Scientist: The binder covers a largely hydrophobic patch of helices and loops on a DUF5331 domain-containing protein from Geminocystis.

The target is: MEEFEEFKAQLKEKWLNYYQVNLSCLEKNKLQILQCEFPVNNVNTGAKEYQIRPIDSIILSIIISFDQKTKDYIQFLSMATNDTYRIVELLGLNFDPKIELEKRKEERAKNQLIEPPSPLDEFRNKNF

The starting minibinder is: SLPPEDYEFTGEEAMFFVGALRNYPDSFLRHLRKYSPPGQRSMLEAMLRLAEEEGDEEGVELVRRALAEVPPQ

A model of the two together, with the target as the first chain:
């Protein structure tokens, strides 16, 4: 469903922004009790790896306050399952936000190399 | 692993916990029970202080009920 895929993409952006602003400063000493491990298949090796994210109840209680549409989707999914891990997964949020934010930071750095360079960069780019 | 018995929460941390307890109590308490009884009490007491400061009467009741269920040391 295209509408739900668009919703999940927008929700992911809101969640990542919230995490970066409000939760990343609560580094490992303060967030241990807020996090859980979850399995991820390494696409390159096929091996099972573990990543970490906030626990289901933390994620869901935060995002439910973002807007009415998110609240409505969570209520709808809750009719199908009481498993909060499954609800987080169906919403597309079963990932490690630190890893995703770092990946996006690297992507922005690559894209910024397309913008006009500084005077020093122009000098270095010229062939001698 | 286990938080220390004297773990100190900021008000910001407690806000996340109260919301989780209100909306997803079974999921939150299942996670909380992984910690020692003093750790559970420290977390819930920080949540109680926040709920009281915010005038969140429902939150206060929820946290007090959870505190009563923490086993003795």
């Amino acid at each position: 469903m295209e509408e739900f895929e668009e919703f999940k993409a927008q929700l992911k952006e809101k969640w990542l922004n919230y995490y970066q602003v409000n939760l990343s400063c609560l580094e490992k000493n303060k967030l241990q009790i807020l996090q859980c491990e979850f399995p991820v298949n390494n696409v390159n090796t096929g091996a099972k790896e573990y990543q970490i994210r906030p626990i289901d109840s933390i994620i869901l209680s935060i995002i439910i306050s973002f807007d009415q549409k998110t609240k409505d989707y969570i209520q709808f999914l809750s009719m199908a399952t009481n498993d909060t891990y499954r609800i987080v997964e169906l919403l597309g949020l079963n990932f490690d936000p630190k890893i995703e934010l770092e990946k996006r930071k690297e992507e922005r750095a690559k894209n910024q190399l397309i913008e006009p360079p500084s005077p020093l960069d122009e000098f270095r780019n010229k062939n001698f | 692993s286990l938080p220390p018995e004297d773990y100190e929460f900021t008000g910001e941390e407690a806000m996340f916990f109260v919301g989780a307890l209100r909306n997803y109590p079974d999921s939150f308490l299942r996670h909380l029970r992984k910690y020692s009884p003093p750790g559970q009490r420290s977390m819930l007491e920080a949540m109680l202080r926040l709920a009281e400061e915010e005038g969140d009467e429902e939150g206060v009741e929820l946290v007090r009920r959870a505190l009563a269920e923490v086993p003795p040391q």

Colleague: All structures and changes in binding here come from computation, not experiment. Substitutions are always in the binder, and I flag the target's residues as such.

Scientist: The first step is P3→E + N23→Q + Y35→F. P3 and Y35 rest on target I33, while N23 grazes target S61.

Colleague: Predicted binding is much weaker, with no reliable pose. A charge beside the hydrophobic I33 may be unwelcome.

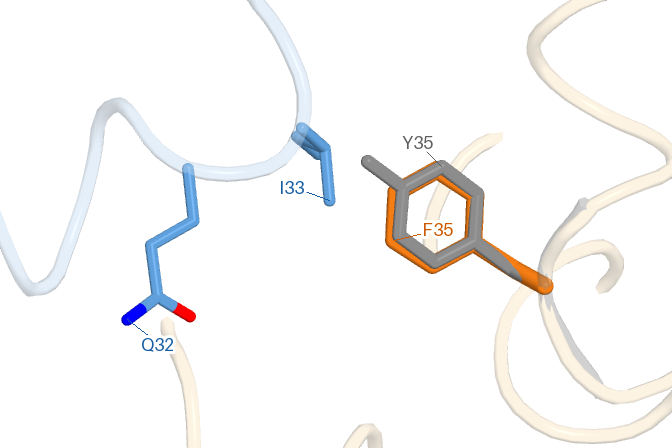
Y35→F overlaid on the earlier pose near target Q32 and I33, with the old side chain gray, the new one orange and the target blue. Only one of the repeated predictions is pictured each time, with dashes for its possible hydrogen bonds; only those that persist from model to model count as bonds in the text.

Scientist: What about Y7→R + F17→L + Y24→K? Y7 lies against target K30 and hydrogen-bonds to its backbone, F17 touches target I33 and L34, and Y24 target S57 and L60.

Colleague: That is predicted to impair binding severely, leaving the placement uncertain. Losing three aromatic rings probably sacrifices packing.

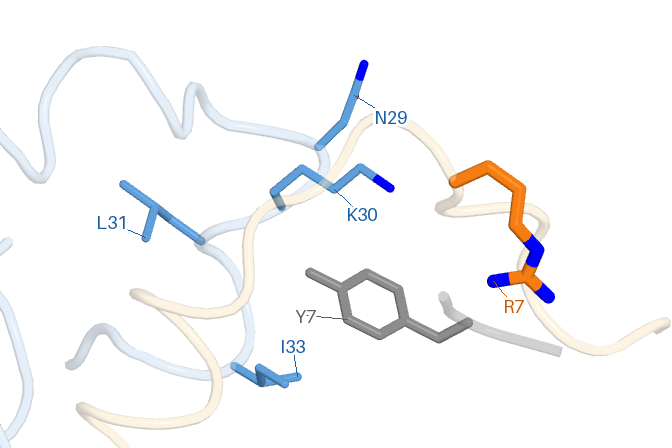
Y7→R overlaid on the earlier pose near target K30 and L31.

Scientist: Next, F9→Y + H31→M. Both contact target I33; H31 also bonds to its backbone and touches target I55.

Colleague: This is expected to be a weaker binder, without a dependable pose. Methionine cannot replace histidine's hydrogen bond, which may contribute.

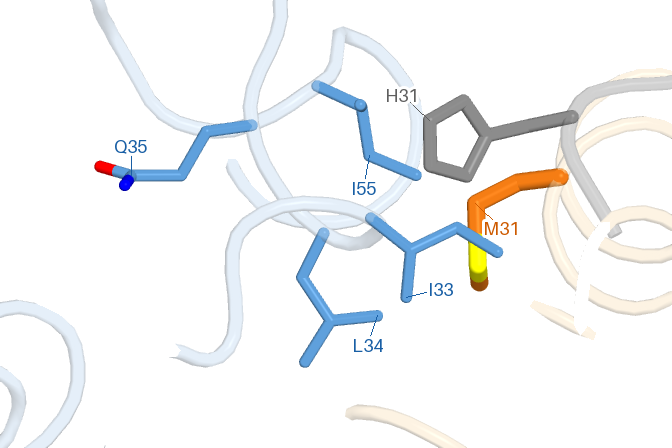
H31→M near target I33 and I55.

Scientist: And Y7→S + M43→I, changing the contacts with target K30 and I33 respectively?

Colleague: Predicted binding is weaker, and the pose is unresolved. Serine may be too short to replace the tyrosine.

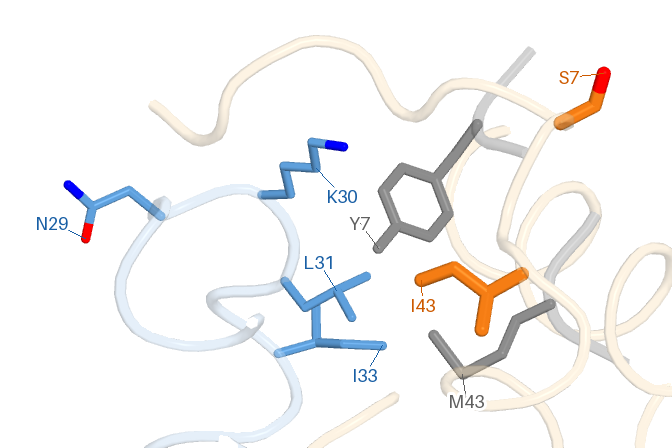
Y7→S + M43→I near target K30 and I33.

Scientist: Take Y24→S + H31→F + Y35→W. Y24 covers target S57 and L60, and the others meet target I33.

Colleague: Expect a far weaker binder, with no trustworthy pose. Serine gives up a ring's surface, and the bigger side chains could crowd I33.

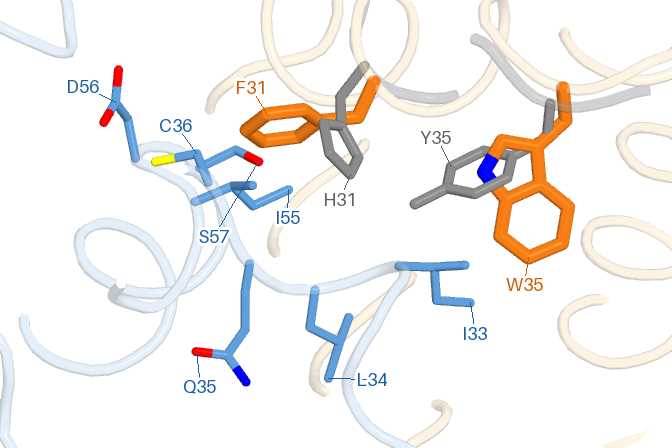
H31→F + Y35→W overlaid on the earlier pose near target I33 and I55.

Scientist: What of E13→V + F16→Y? E13 touches target K30, and F16 nestles among target Y18, L23, L26 and I62.

Colleague: The pair is predicted to impair binding greatly, and no clear pose emerges. Burying a hydroxyl in that greasy pocket could be costly.

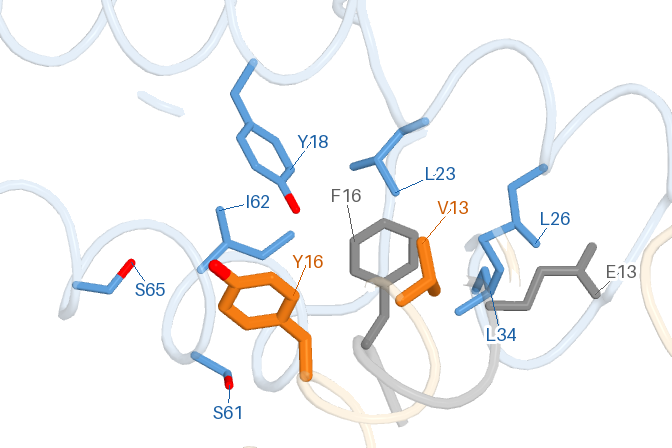
F16→Y + E13→V near target Y18, L23, L26 and I62.

Scientist: Now Y7→Q + G19→L + Y24→F + R30→Q. Y7 holds target K30, G19 skims target S61, Y24 meets target S57 and L60, and R30 has no lasting contact.

Colleague: Predicted binding is stronger, so this becomes the working design. L19 packs against target S61 and bonds to it through its own backbone, while F24 adds target S61 and I74. Q7 only brushes target K30, and Q30 stays free. Extra hydrophobic coverage plausibly helps, though no substitution is isolated.

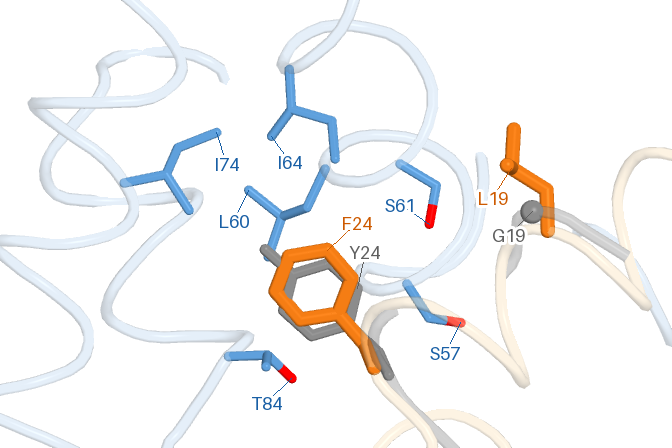
Y24→F + G19→L near target S57, L60, S61 and I74.

Scientist: Then F16→L + M43→I? F16 now touches target L23 and I62, and M43 target I33.

Colleague: They are predicted to improve binding, and both carry forward. L16 keeps I62, and I43 keeps I33. E13 gains target L26, and F24 trades target S61 for I64. The smaller leucine may let its helix settle better.

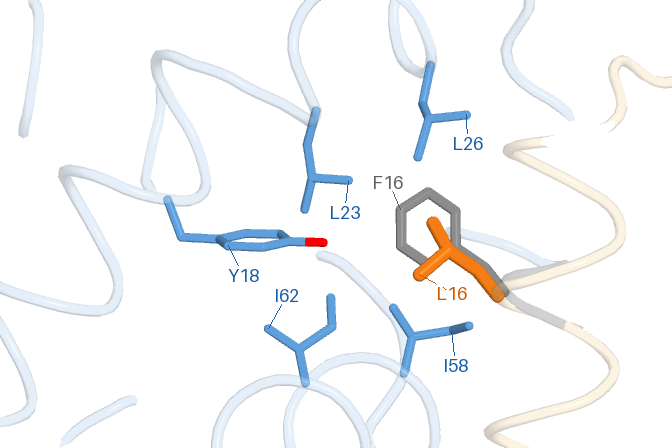
F16→L near target L23, L26 and I62.

Scientist: How about L16→A + Y35→F, which sit against target I62 and I33 respectively?

Colleague: Predicted binding is far weaker, and the pose is indeterminate. Alanine probably leaves a gap beside I62.

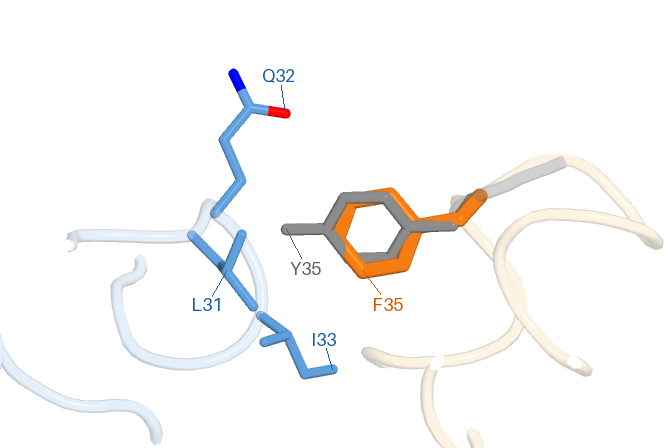
Y35→F overlaid on the earlier pose near target Q32 and I33.

Scientist: Consider L19→H + A20→L + F28→W + I43→V. L19 contacts target S61, A20 target S57 and I58, and I43 target I33. F28 grazes target I55 and S57.

Colleague: This is expected to be a much weaker binder, with no settled placement. Leucine and tryptophan may overfill a tight space.

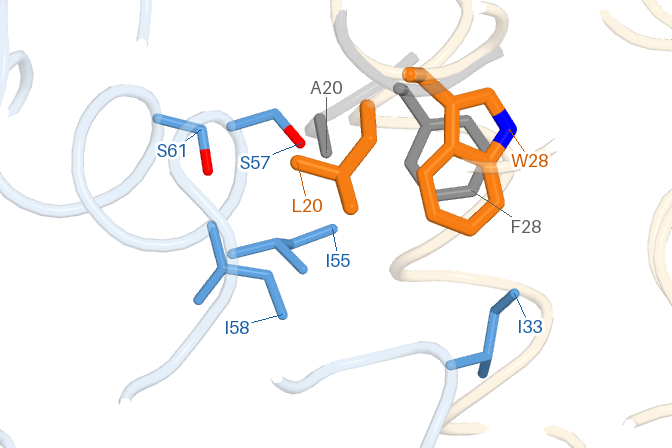
A20→L + F28→W near target I55, S57 and I58.

Scientist: And F24→G + Y35→F? F24 spans target S57, L60, I64 and I74; Y35 lies on target I33.

Colleague: That is predicted to impair binding sharply, with no credible pose. Glycine likely leaves F24's patch bare, though Y35→F is never seen alone and may share the blame.

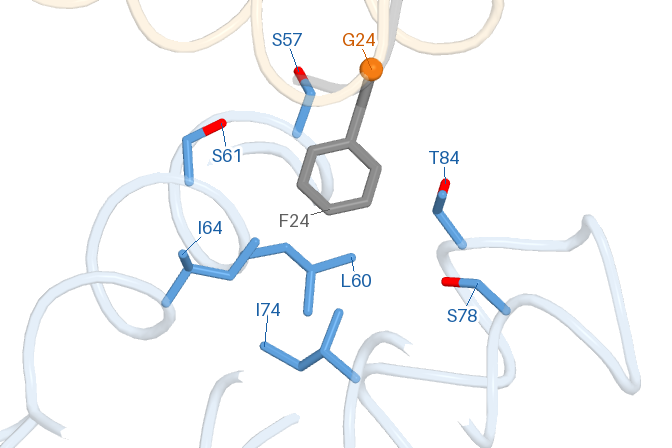
F24→G overlaid on the earlier pose near target L60, I64 and I74.

Scientist: Next is E13→Q + F17→Y + L32→N. E13 touches target L26, F17 target I33 and L34, and L32 nothing consistently.

Colleague: This is expected to be a stronger binder, and becomes the working design. Q13 hydrogen-bonds to the backbone of target Q32, and Y17 to that of target Q32 and L34. Y17 also gains target I58, I43 gains target L34, and N32 remains unengaged. Satisfying the loop's backbone while retaining packing is a likely explanation.

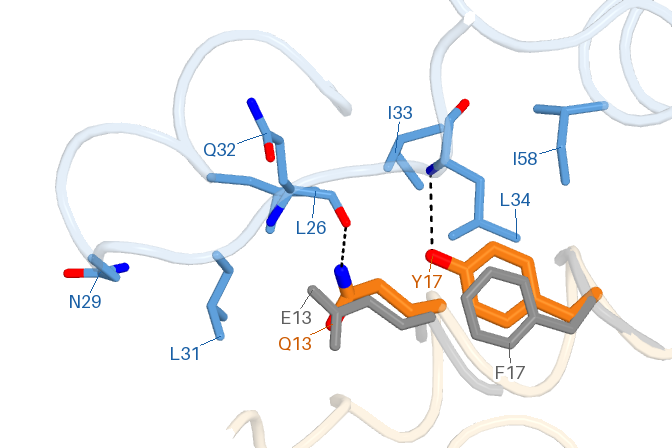
F17→Y + E13→Q near target L26, Q32, I33 and L34.

Scientist: What about E12→R + L16→A + Y17→L? E12 has no regular partner, L16 touches target I62, and Y17 grips the target's Q32–L34 loop.

Colleague: Predicted binding is much weaker. The binder shifts: R12 and A16 merely brush the target, and L17 keeps only target L34. Both Y17 and Q13 lose their backbone bonds, probably loosening the hold.

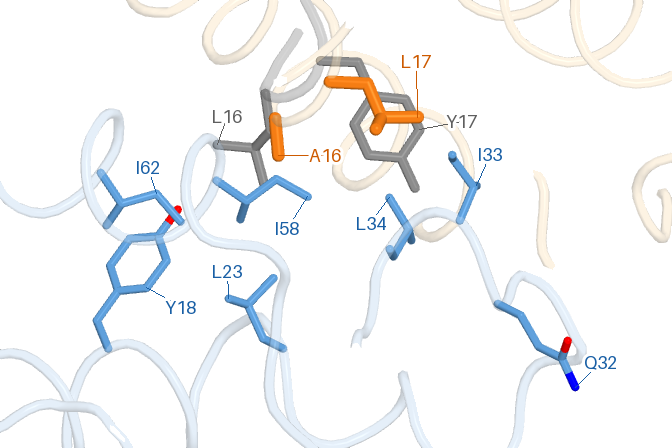
Y17→L + L16→A near target Q32, L34 and I62.

Scientist: Then Q13→F + H31→V + I43→F? Q13 touches target L26 and bonds to target Q32; H31 meets target I55, and I43 target L34.

Colleague: Expect a far weaker binder. F13 reaches target L23, C25, L26 and L31 but loses the bond, and V31 keeps I55. The pose moves, F43 switches to target I33, and F28 and Y35 leave L34. Added bulk apparently displaces useful packing.

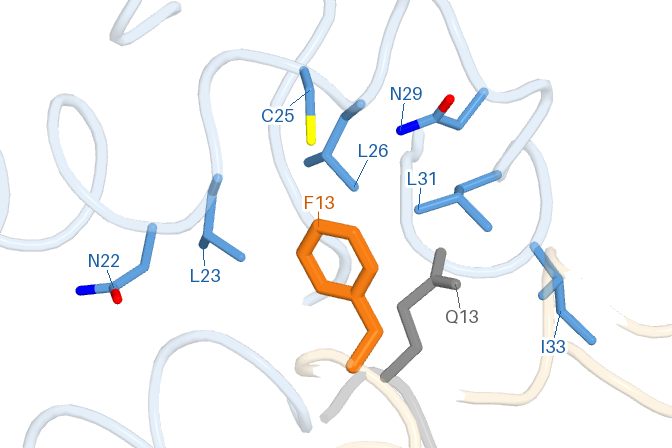
Q13→F near target L23, C25, L26 and L31.

Scientist: Take Q7→E + Q13→L + Y17→L + S27→D. Q7 skims the target's loop, Q13 and Y17 bond to its backbone, and S27 bonds to target T84.

Colleague: The set is predicted to impair binding. In a shifted pose, E7 disengages, and the leucines pack without the bonds. D27 bonds to target S57 but approaches target D56, so repulsion may add to the cost.

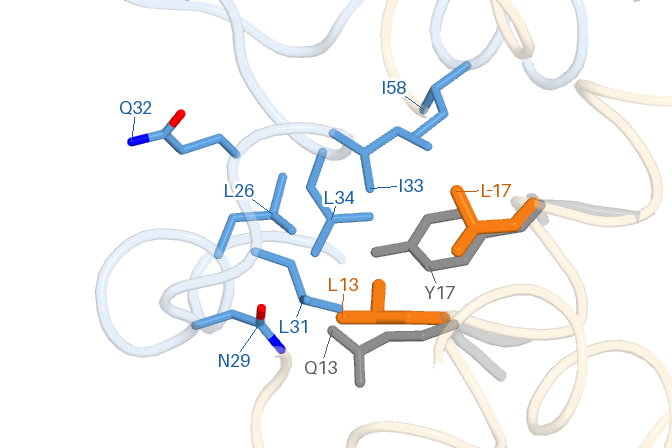
Y17→L + Q13→L near target Q32, I33 and L34.

Scientist: And Y17→N + Y35→M? Both touch target L34, and Y17 also contacts target Q32, I33 and I58.

Colleague: Predicted binding is substantially weaker. M35 retains L34, but I43 loses it, and N17 scarcely reaches its neighbours. Polarity without tyrosine's length seems insufficient.

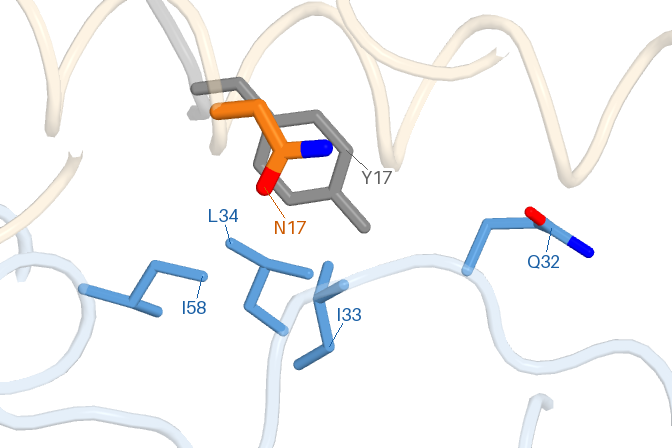
Y17→N near target Q32, I33, L34 and I58.

Scientist: How does Q7→H + L16→Q + L19→E fare? Q7 grazes the target's loop, while the leucines cover target I62 and S61.

Colleague: It is expected to be a much weaker binder. Q16 keeps I62 and bonds to target Y18, but H7 and E19 make only glancing contact, and F24 loses target I64. One new bond probably cannot repay the lost hydrophobic surface.

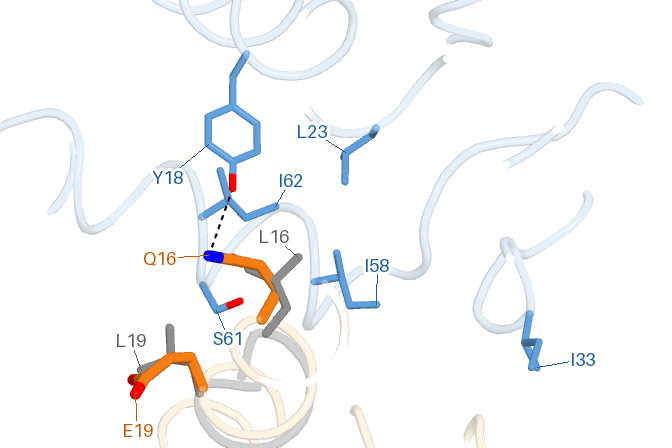
L16→Q + L19→E near target Y18, S61 and I62.

Scientist: What of Y17→F + F24→N? Y17 bonds to the backbone of target Q32 and L34, and F24 covers target S57, L60, I64 and I74.

Colleague: This is predicted to impair binding heavily, leaving no reliable pose. Removing the bonding hydroxyl and a hydrophobic ring could both matter.

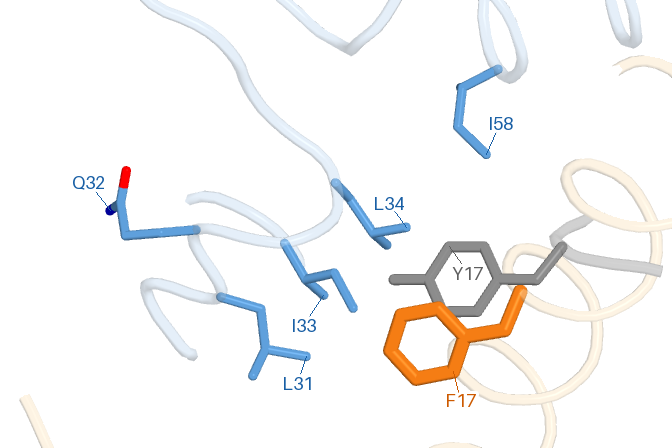
Y17→F near target Q32, I33 and L34.

Scientist: Which design is best overall?

Colleague: The one carrying Y7→Q + E13→Q + F16→L + F17→Y + G19→L + Y24→F + R30→Q + L32→N + M43→I. Its modelled interface is confident, and predicted binding is far stronger than at the start.

Its sequence is: SLPPEDQEFTGEQAMLYVLALRNFPDSFLQHNRKYSPPGQRSILEAMLRLAEEEGDEEGVELVRRALAEVPPQ

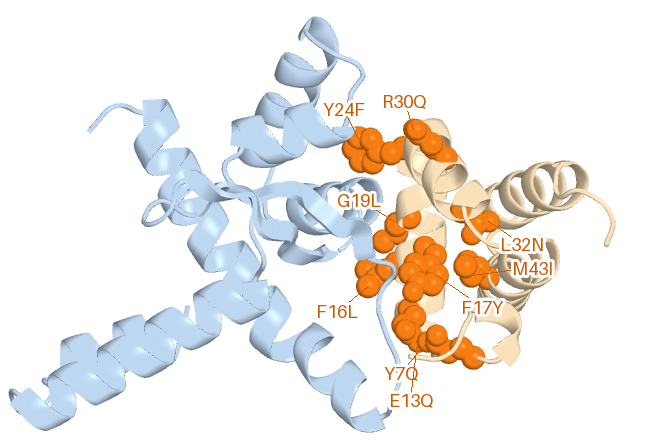
The final complex, with the target pale blue, the binder pale orange and changed side chains as orange spheres.

Scientist: So what does this target want?

Colleague: The predictions favor Q13 and Y17 hydrogen-bonding to the backbone of the target's Q32–L34 loop. Along the target's helices, they favor hydrophobic side chains of fitting size: L16 on I62, L19 on S61, a small A20 against S57 and I58, and F24 across L60, I64 and I74. The binder's F28, H31, Y35 and I43 cover target L34 and I55, and S27 bonds to target T84.

They disfavor tiny or polar residues at 16 and 24, losing the tyrosine at 17, extra bulk at 13 or 20, and an acid near target D56. Since the substitutions come in groups, each individual preference remains an inference.